# Exploring a minibinder against NADPH-quinone reductase

The surface this binder covers combines an exposed β-strand edge, a neighbouring patch of hydrophobic side chains, and loops rich in aromatic residues. It belongs to an NADPH-quinone reductase from the Terrabacteria group, and the sequence used may be just one domain of it.

Target sequence: MKTTIFLFHPNLATSRVNKALSKAAEDAGIHVRDIYEQYPDGKIDVAHEQKILSDVERIVFQFPMYWYSTPSLMKEWLDRVLEYGWAYGSNGNALHGKKVILAVTQGSGAQDYTKEGRF

Starting binder, 71 residues: QLLEQFKEVVKEVMRGFKGVVRGKAKARWRNENGDILFEAEFELDEDVTEEEFEELEEEFDEEIEELEENQ

Folding the sequences together gives this model.
């Protein structure tokens, strides 16, 4: 089954778990795409992402969990790449039949300074 | 609390897939050591109404609560 991992980690160097998961996937021949590295300016190439999604049977979203939410680039990626008329809407069936896995890790290294640092 | 955060994050992402992905979706949560703390599977269908999707979210919430109680 052809699988691609879409990794959304703002600073992968600080996450031993996410690095290990990515390394294990690459050693198993699974393509890992580091989206923060691919788009450091946040300018997502929608057509490129859609082509990759079309070519795989299983999609893995790997990301750290932050305060009740996902990383900000992941939100933008989903909003832009899962486009009306392609991913949903009357002709939007591009991802039908594909399997999705959310590989969520505990996020600890990207806390906002406005959060309670001690709790 | 972490389990509650995980629950809300998964529901947010899965709501974004309503009508987009038709098939099975799986959510897997790992701690900082890489251990799998929780795993759940969703059946996503393009024809699911908003009400039906909310029922799936409630079932997911119940599964999470049951797992937390059983440790």
């Amino acid at each position: 089954m052809k699988t691609t991992i879409f990794l959304f980690h703002p600073n992968l160097a600080t996450s031993r778990v996410n690095k290990a998961l990515s390394k294990a996937a690459e050693d198993a021949g699974i393509h890992v795409r580091d989206i923060y590295e691919q788009y450091p300016d946040g300018k997502i190439d929608v057509a490129h992402e859609q082509k990759i999604l079309s070519d795989v049977e299983r999609i893995v979203f790997q990301f750290p969990m932050y305060w009740y939410s996902t990383p900000s680039l992941m939100k933008e990626w989903l909003d832009r790449v899962l486009e009306y008329g392609w991913a949903y809407g009357s002709n939007g069936n591009a991802l039908h039949g594909k399997k999705v896995i959310l590989a969520v890790t505990q996020g600890s290294g990207a806390q906002d300074y406005t959060k309670e640092g001690r709790f | 609390q972490l389990l509650e955060q995980f629950k809300e994050v998964v529901k947010e992402v899965m709501r974004g897939f309503k009508g987009v992905v038709r098939g099975k979706a799986k959510a897997r949560w790992r701690n900082e050591n890489g251990d799998i703390l929780f795993e759940a599977e969703f059946e996503l269908d393009e024809d699911v109404t908003e009400e039906e999707f909310e029922e799936l979210e409630e079932e997911f919430d119940e599964e999470i609560e049951e797992l937390e109680e059983n440790q």

The binder's first helix runs from target Met65 and Tyr68 toward target Leu82 and Tyr88, while its first strand pairs with the target backbone from Val100 to Gln106. Every structure and outcome here is computed, and none comes from a laboratory measurement.

Each variant is made from the incumbent, the best design so far. Its substitutions carry forward only if it becomes the new incumbent.

## Gln5→Ile and Phe6→Met

Q: In the first helix, Gln5 lies against target Met65, Trp67 and Tyr68 and hydrogen-bonds to the Tyr68 backbone. Binder Phe6 touches target Met65 and Val104. What do isoleucine and methionine do here?

A: Predicted affinity decreases. The variant cannot be placed reliably on the target, so there are no contacts to explain the loss.

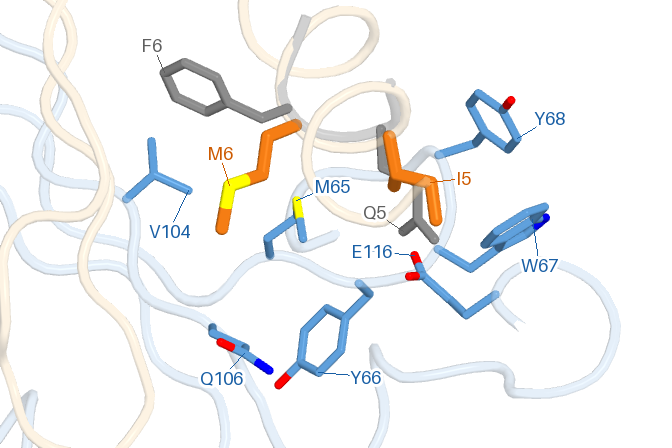
Gln5→Ile and Phe6→Met near target Met65, Tyr68 and Val104, with old side chains gray, new ones orange and target residues blue. Dashes in these pictures mark polar contacts in a single prediction; only those that persist from model to model count as bonds in the text.

## Val21→Ile, Lys26→Arg and Arg28→Tyr

Q: Binder Val21 touches target Val100, while Lys26 and Arg28 in the first strand pair with the target backbone. How does replacing all three fare?

A: The set is predicted to be neutral. Ile21 keeps its contact and Tyr28 meets target Ile101, but binder Met14 leaves target Leu102. The strand pairing survives, probably because it relies on backbone atoms.

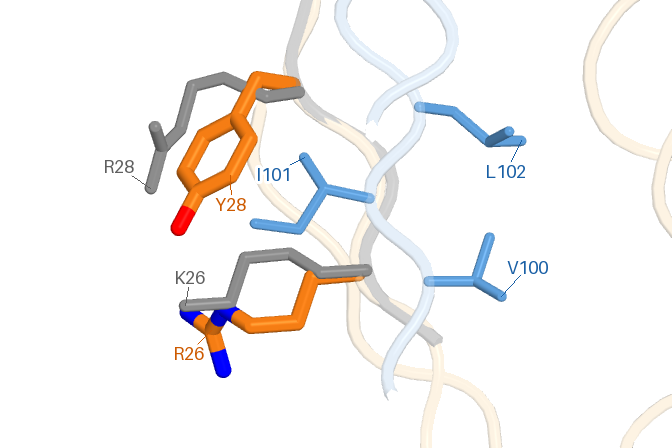
Arg28→Tyr and Lys26→Arg beside target Val100, Ile101 and Leu102.

## Gln1→Thr, Gln5→Trp and Glu12→Gln

Q: Binder Gln1 and Glu12 only graze the area around target Tyr68, whereas Gln5 nestles against that loop. What follows when all three change?

A: This variant is expected to be a weaker binder, and its position is uncertain. Tryptophan may be too bulky for the site, though its effect is not isolated.

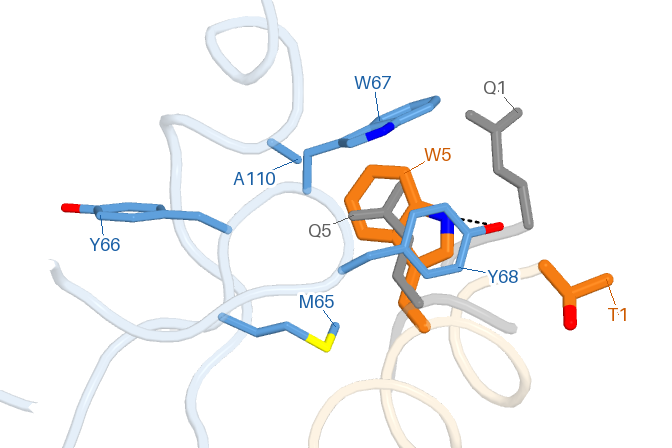
Gln5→Trp and Gln1→Thr with target Met65, Trp67 and Tyr68.

## Arg22→Gln

Q: Arg22, in a binder loop, rests on target His96 and makes a backbone hydrogen bond with target Gly97. Does glutamine make a difference?

A: Predicted affinity holds steady. Gln22 still touches His96 and hydrogen-bonds to it, perhaps offsetting the lost bond to Gly97.

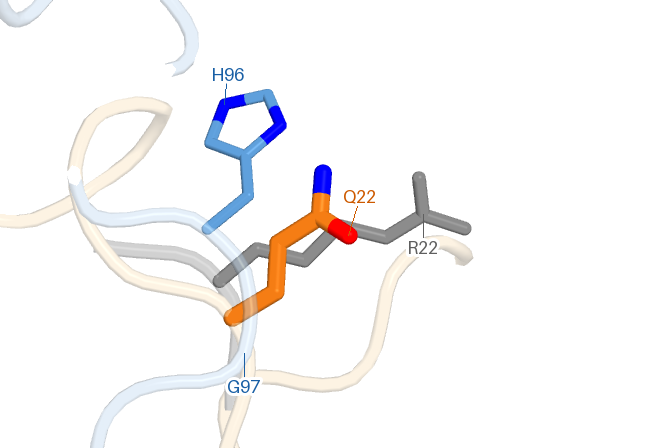
Arg22→Gln beside target His96 and Gly97.

## Phe6→His, Gly19→Met and Trp29→Phe

Q: Phe6 in the binder's helix and Trp29 in its strand both contact target Met65 and Val104, and binder Gly19 skims the target's Tyr88 loop. What comes of substituting them?

A: The modelled interaction gets weaker, with no dependable binding geometry. A more polar ring at 6 and a smaller one at 29 may cover their shared hydrophobic patch less well.

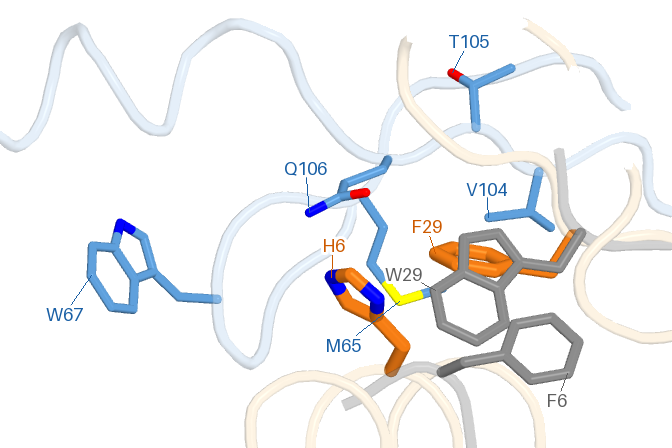
Trp29→Phe and Phe6→His near target Met65, Val104 and Gln106.

## Glu4→Ala

Q: Glu4, early in the first helix, leans on target Tyr68. What if it is trimmed to alanine?

A: The substitution is predicted to be neutral. Ala4 hardly reaches the ring, suggesting that this contact contributes little.

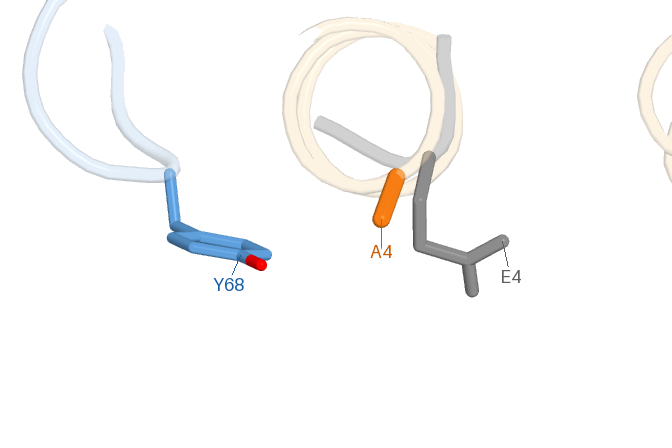
Glu4→Ala next to target Tyr68.

## Gly16→Glu

Q: Gly16, in the first helix, has no lasting target contact. What does adding an acidic side chain do?

A: The modelled interaction is about as strong as before. Glu16 sits near the like charge of target Asp79, a cost that glutamate's greater preference for helices might balance.

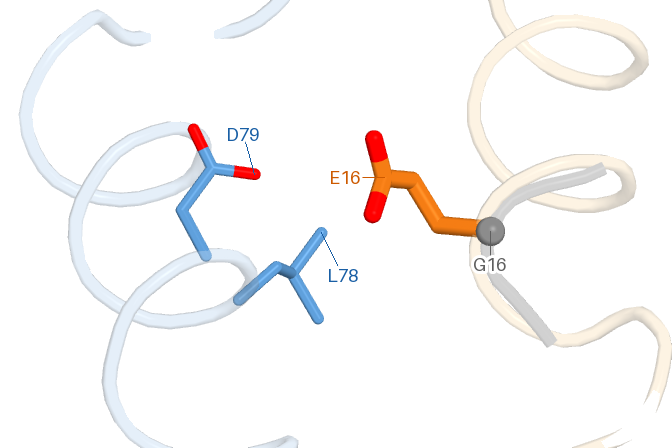
Gly16→Glu near target Leu78 and Asp79.

## Glu43→Asn

Q: Glu43, on the binder's second strand, makes no regular contact with the target. Does an uncharged asparagine matter there?

A: Predicted affinity increases, and this variant becomes the incumbent. Asn43 also stays off the target. Binder Phe17 gains contact with target Leu102, but the contacts offer no direct explanation.

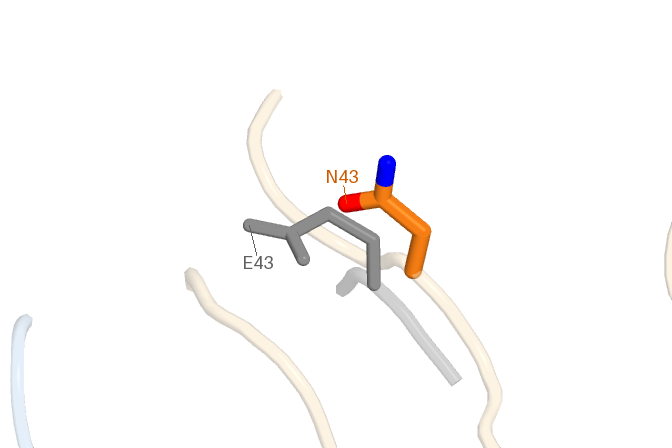
Glu43→Asn, with no target residue near enough to draw.

## Lys24→Thr and Ile64→Val

Q: Lys24, on the first strand, brushes target Lys99 and Val100, and Ile64 sits off the interface in the binder's second helix. How do smaller residues fare?

A: The pair is predicted to be beneficial and is carried forward. The contacts are unchanged and do not explain it, although threonine's preference for strands could help the fold.

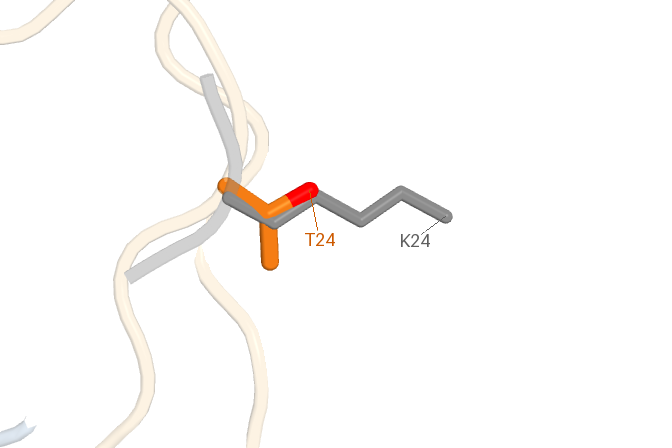
Lys24→Thr, with no target residue within drawing range.

## Glu4→Leu, Phe17→Leu and Lys26→Thr

Q: Binder Glu4 touches target Tyr68, and binder Phe17 reaches target Phe61, Leu82, Val100 and Leu102. Lys26 pairs with the target strand and touches its Ile101. What do two leucines and a threonine do?

A: The modelled interaction gets stronger, giving a new incumbent. Leu4 stays on Tyr68, Thr26 keeps the backbone pairing, and binder Glu12 gains a hydrogen bond to target Ser69. Leu17 makes only light contact, so the gain may reflect an easier fit for the helix or a steadier strand.

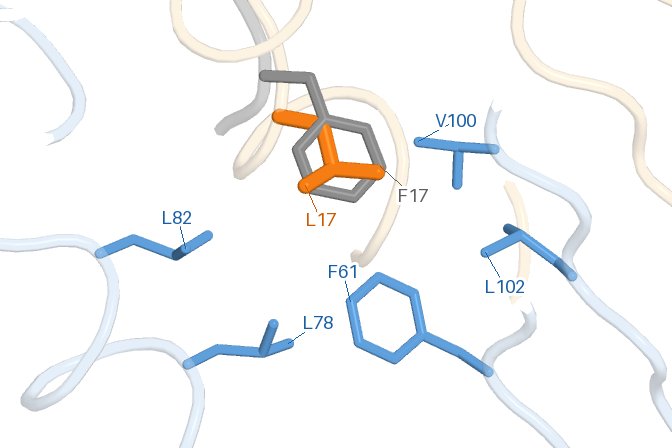
Phe17→Leu among target Phe61, Leu78, Leu82, Val100 and Leu102.

## Val13→Leu, Val20→Leu and Arg22→Gly

Q: On the first helix, Val13 touches target Leu102, and Val20 touches target Ala87, Tyr88 and Leu95. Binder Arg22 engages target His96 and Gly97. What if both valines grow and the arginine loses its side chain?

A: The result is expected to be a stronger binder and takes over as incumbent. Leu13 adds target Phe63 and Leu20 adds target Leu82, while Gly22 makes little contact and binder Leu4 and Glu8 leave target Tyr68. The longer side chains plausibly fill the hydrophobic surface better.

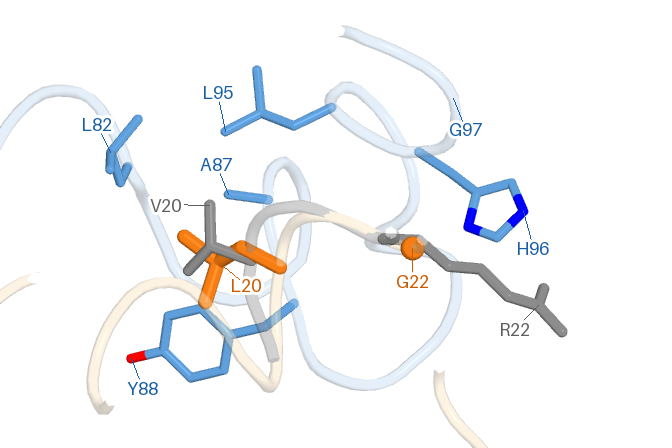
Val20→Leu and Arg22→Gly with target Leu82, Tyr88, Leu95 and His96.

## Leu2→Pro, Glu12→Arg and Gly19→Pro

Q: In the incumbent's first helix, Leu2 touches target Met65, Glu12 has no persistent contact, and Gly19 grazes target Ala87. What happens with two prolines and a charge reversal?

A: Predicted affinity increases, and all three are kept. Arg12 hydrogen-bonds to the backbone of target Tyr68, and binder Leu4, Glu8 and Val9 settle against that residue. The prolines make little or no contact, so any contribution from them probably comes through backbone shape.

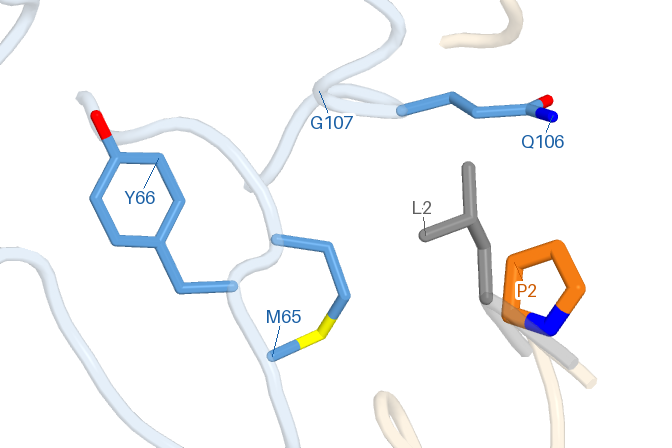
Leu2→Pro near target Met65 and Gln106.

## Gln5→Met, Gly16→Gln and Leu37→Val

Q: Binder Gln5 still lies against the target's Tyr68 loop and bonds to its backbone. Binder Gly16 and Leu37, the latter on the second strand, lack stable target contacts. How does this trio fare?

A: It is predicted to be neutral. Met5 loses the hydrogen bond but adds target Tyr66, and Gln16 brushes target Leu78. Hydrophobic packing may compensate for the missing bond.

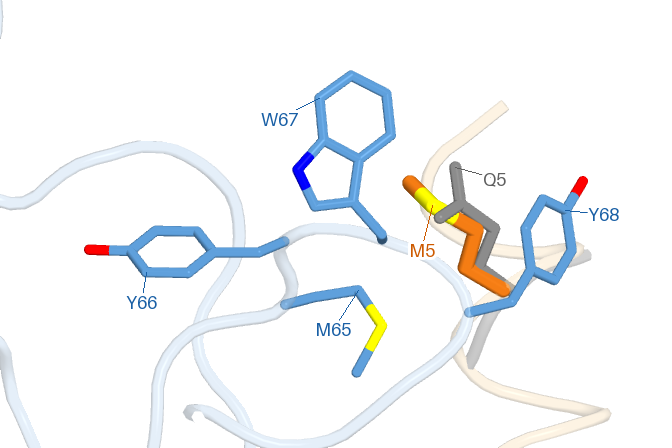
Gln5→Met against target Met65, Tyr66, Trp67 and Tyr68.

## Gln5→Met, Gly16→Gln and Gly23→Ile

Q: The same substitutions at 5 and 16 now accompany one at Gly23, which links the binder's first helix and strand without steady target contact. What is the effect?

A: Predicted affinity decreases sharply, even though Ile23 meets target Leu95 and Gln16 hydrogen-bonds to target Asp79. Binder Val21 loses its backbone bonds to target His96 and Gly97. Ile23 is the likely cause, since the other two appeared in a neutral variant.

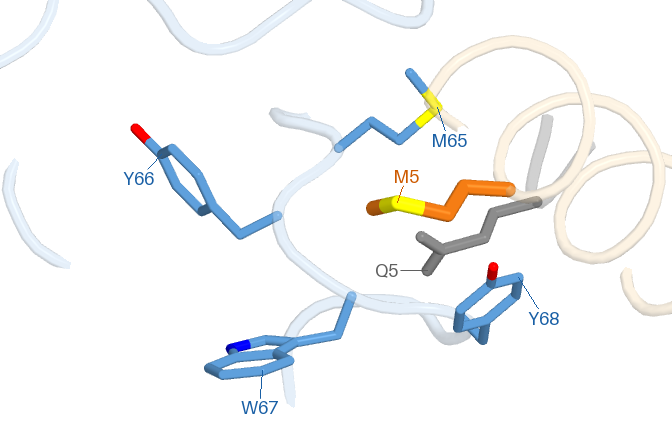
Gln5→Met beside the target loop from Met65 to Tyr68.

## Gly16→Gln, Val21→Lys and Trp29→Gly

Q: Binder Val21 rests on target Val100, and binder Trp29 spans target Met65, Val104, Thr105 and Gln106. What if both change along with the noncontacting Gly16?

A: This variant is expected to be a much weaker binder. Gln16 again reaches target Asp79, but Lys21 leaves Val100 and Gly29 scarcely touches Val104. Losing hydrophobic cover at both ends of the target strand probably accounts for it.

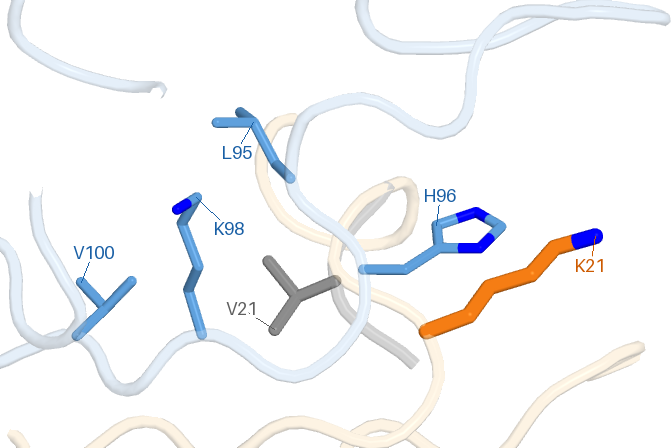
Val21→Lys near target Leu95, His96, Lys98 and Val100.

## Gln5→Asp, Val10→Thr and Leu13→Arg

Q: Along the first helix, Gln5 meets the target's Tyr68 loop, Val10 grazes target Leu102, and Leu13 contacts target Phe63, Thr70 and Leu102. How does a more polar face fare?

A: The set is predicted to be strongly deleterious, and no trustworthy placement emerges. Burying arginine's charge in a largely hydrophobic site is one plausible cause.

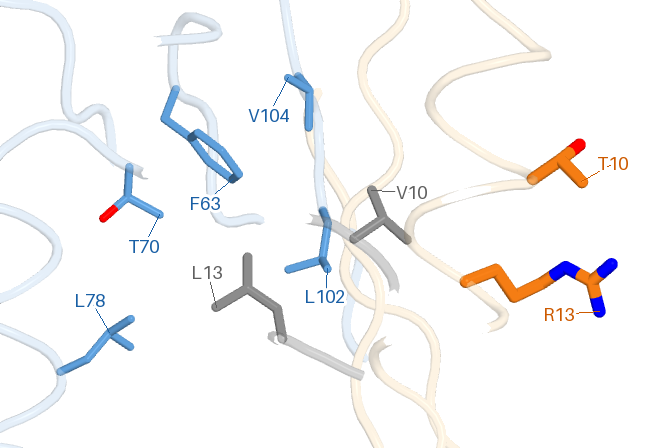
Leu13→Arg and Val10→Thr, overlaid on the incumbent's pose, near target Phe63, Thr70 and Leu102.

## Gln5→Met, Leu20→Glu and Val21→Gln

Q: Binder Leu20 sits among target Leu82, Ala87, Tyr88 and Leu95, and its neighbour Val21 touches target Val100. What if both turn polar while methionine replaces Gln5 at the aromatic loop?

A: The modelled interaction gets far weaker, and the binder's position is unresolved. Met5 was tolerated earlier, which points to polar groups being a poor match at 20, 21 or both.

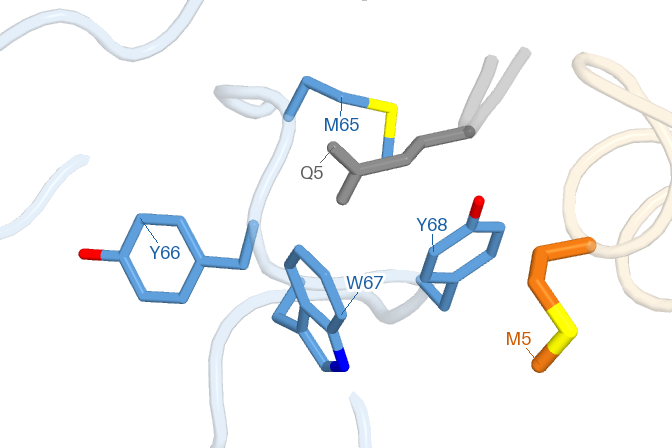
Gln5→Met, overlaid on the incumbent's pose, beside target Met65 to Tyr68.

## Trp29→Gly and Glu32→Ser

Q: Binder Trp29 covers target Met65 and Val104 to Gln106. Glu32, in the following loop, touches target Gln106 and hydrogen-bonds to target Ser108. What does shrinking both do?

A: Predicted affinity decreases. Gly29 retains only a glancing contact with Val104, and Ser32 makes a backbone hydrogen bond to Gln106 but loses Ser108. Binder Phe6 picks up some of tryptophan's former partners, apparently without making up for it.

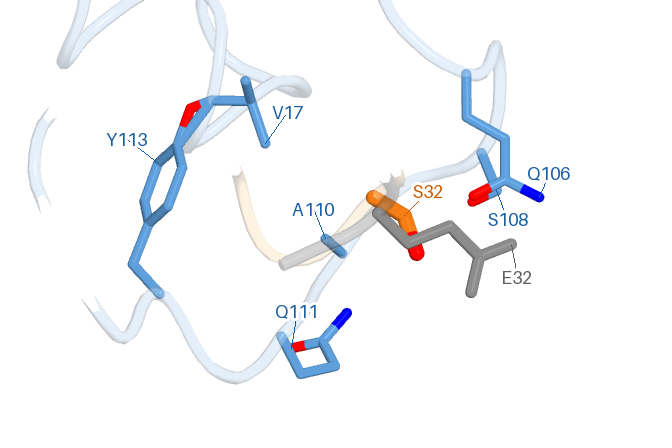
Glu32→Ser near target Gln106, Ser108 and Gln111.

## Gly23→Ile

Q: Binder Gly23 has no sustained target contact. What does isoleucine do in this loop on its own?

A: It is predicted to be highly deleterious. Ile23 touches target Leu95 and new backbone bonds form nearby, but binder Gln5 loses its hydrogen bond, and binder Val9 and Met14 leave target Met65 and Leu102, respectively. Glycine probably allows a turn that branched isoleucine distorts, shifting the helix.

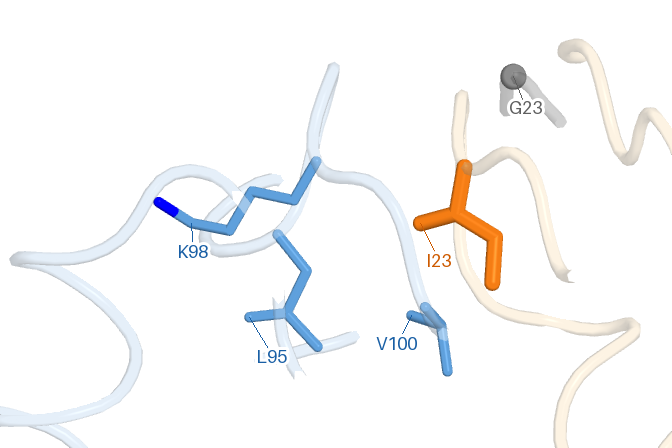
Gly23→Ile beside target Leu95, Lys98 and Val100.

## The resulting design

The best design is the incumbent established by Leu2→Pro, Glu12→Arg and Gly19→Pro. It also carries Glu4→Leu, Val13→Leu, Phe17→Leu, Val20→Leu, Arg22→Gly, Lys24→Thr, Lys26→Thr, Glu43→Asn and Ile64→Val. It is expected to be a much stronger binder than the start, and its interface is modelled with confidence.

Final sequence: QPLLQFKEVVKRLMRGLKPLVGGTATARWRNENGDILFEAEFNLDEDVTEEEFEELEEEFDEEVEELEENQ

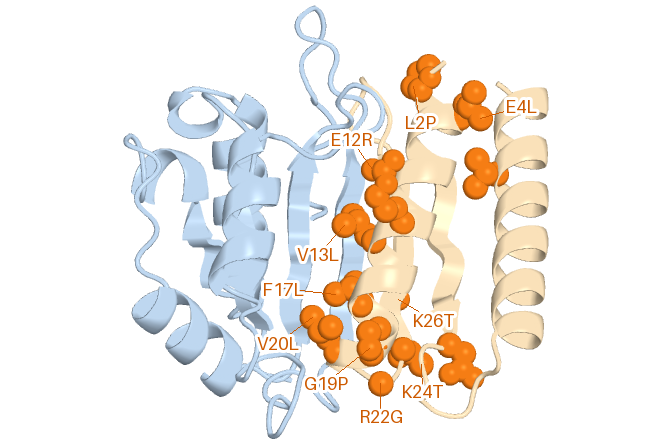
The final complex, with the target pale blue, the binder pale orange and side chains that differ from the start as orange spheres.

## What this target wants from a binder

The predictions favor a helix with an aliphatic face: leucine at binder position 13 against target Phe63 and Leu102, leucine at 20 against target Leu82 and Tyr88, and valine or isoleucine at 21 against target Val100. Leucine suffices at 17. At the target's Tyr68 loop, they favor glutamine or methionine at binder position 5, with arginine at 12 reaching the backbone.

Along the target's strand edge, they favor backbone pairing through binder positions 26, 28 and 30, with some freedom of side chain at 26 and 28. Large aromatics at 6 and 29 cover target Val104, and glycine at 23 suits the connecting turn.

The predictions disfavor charged or polar residues at 13, 20 and 21, a smaller residue at 29, and isoleucine at 23. Only the last was tested alone, so the others are inferences from combined substitutions.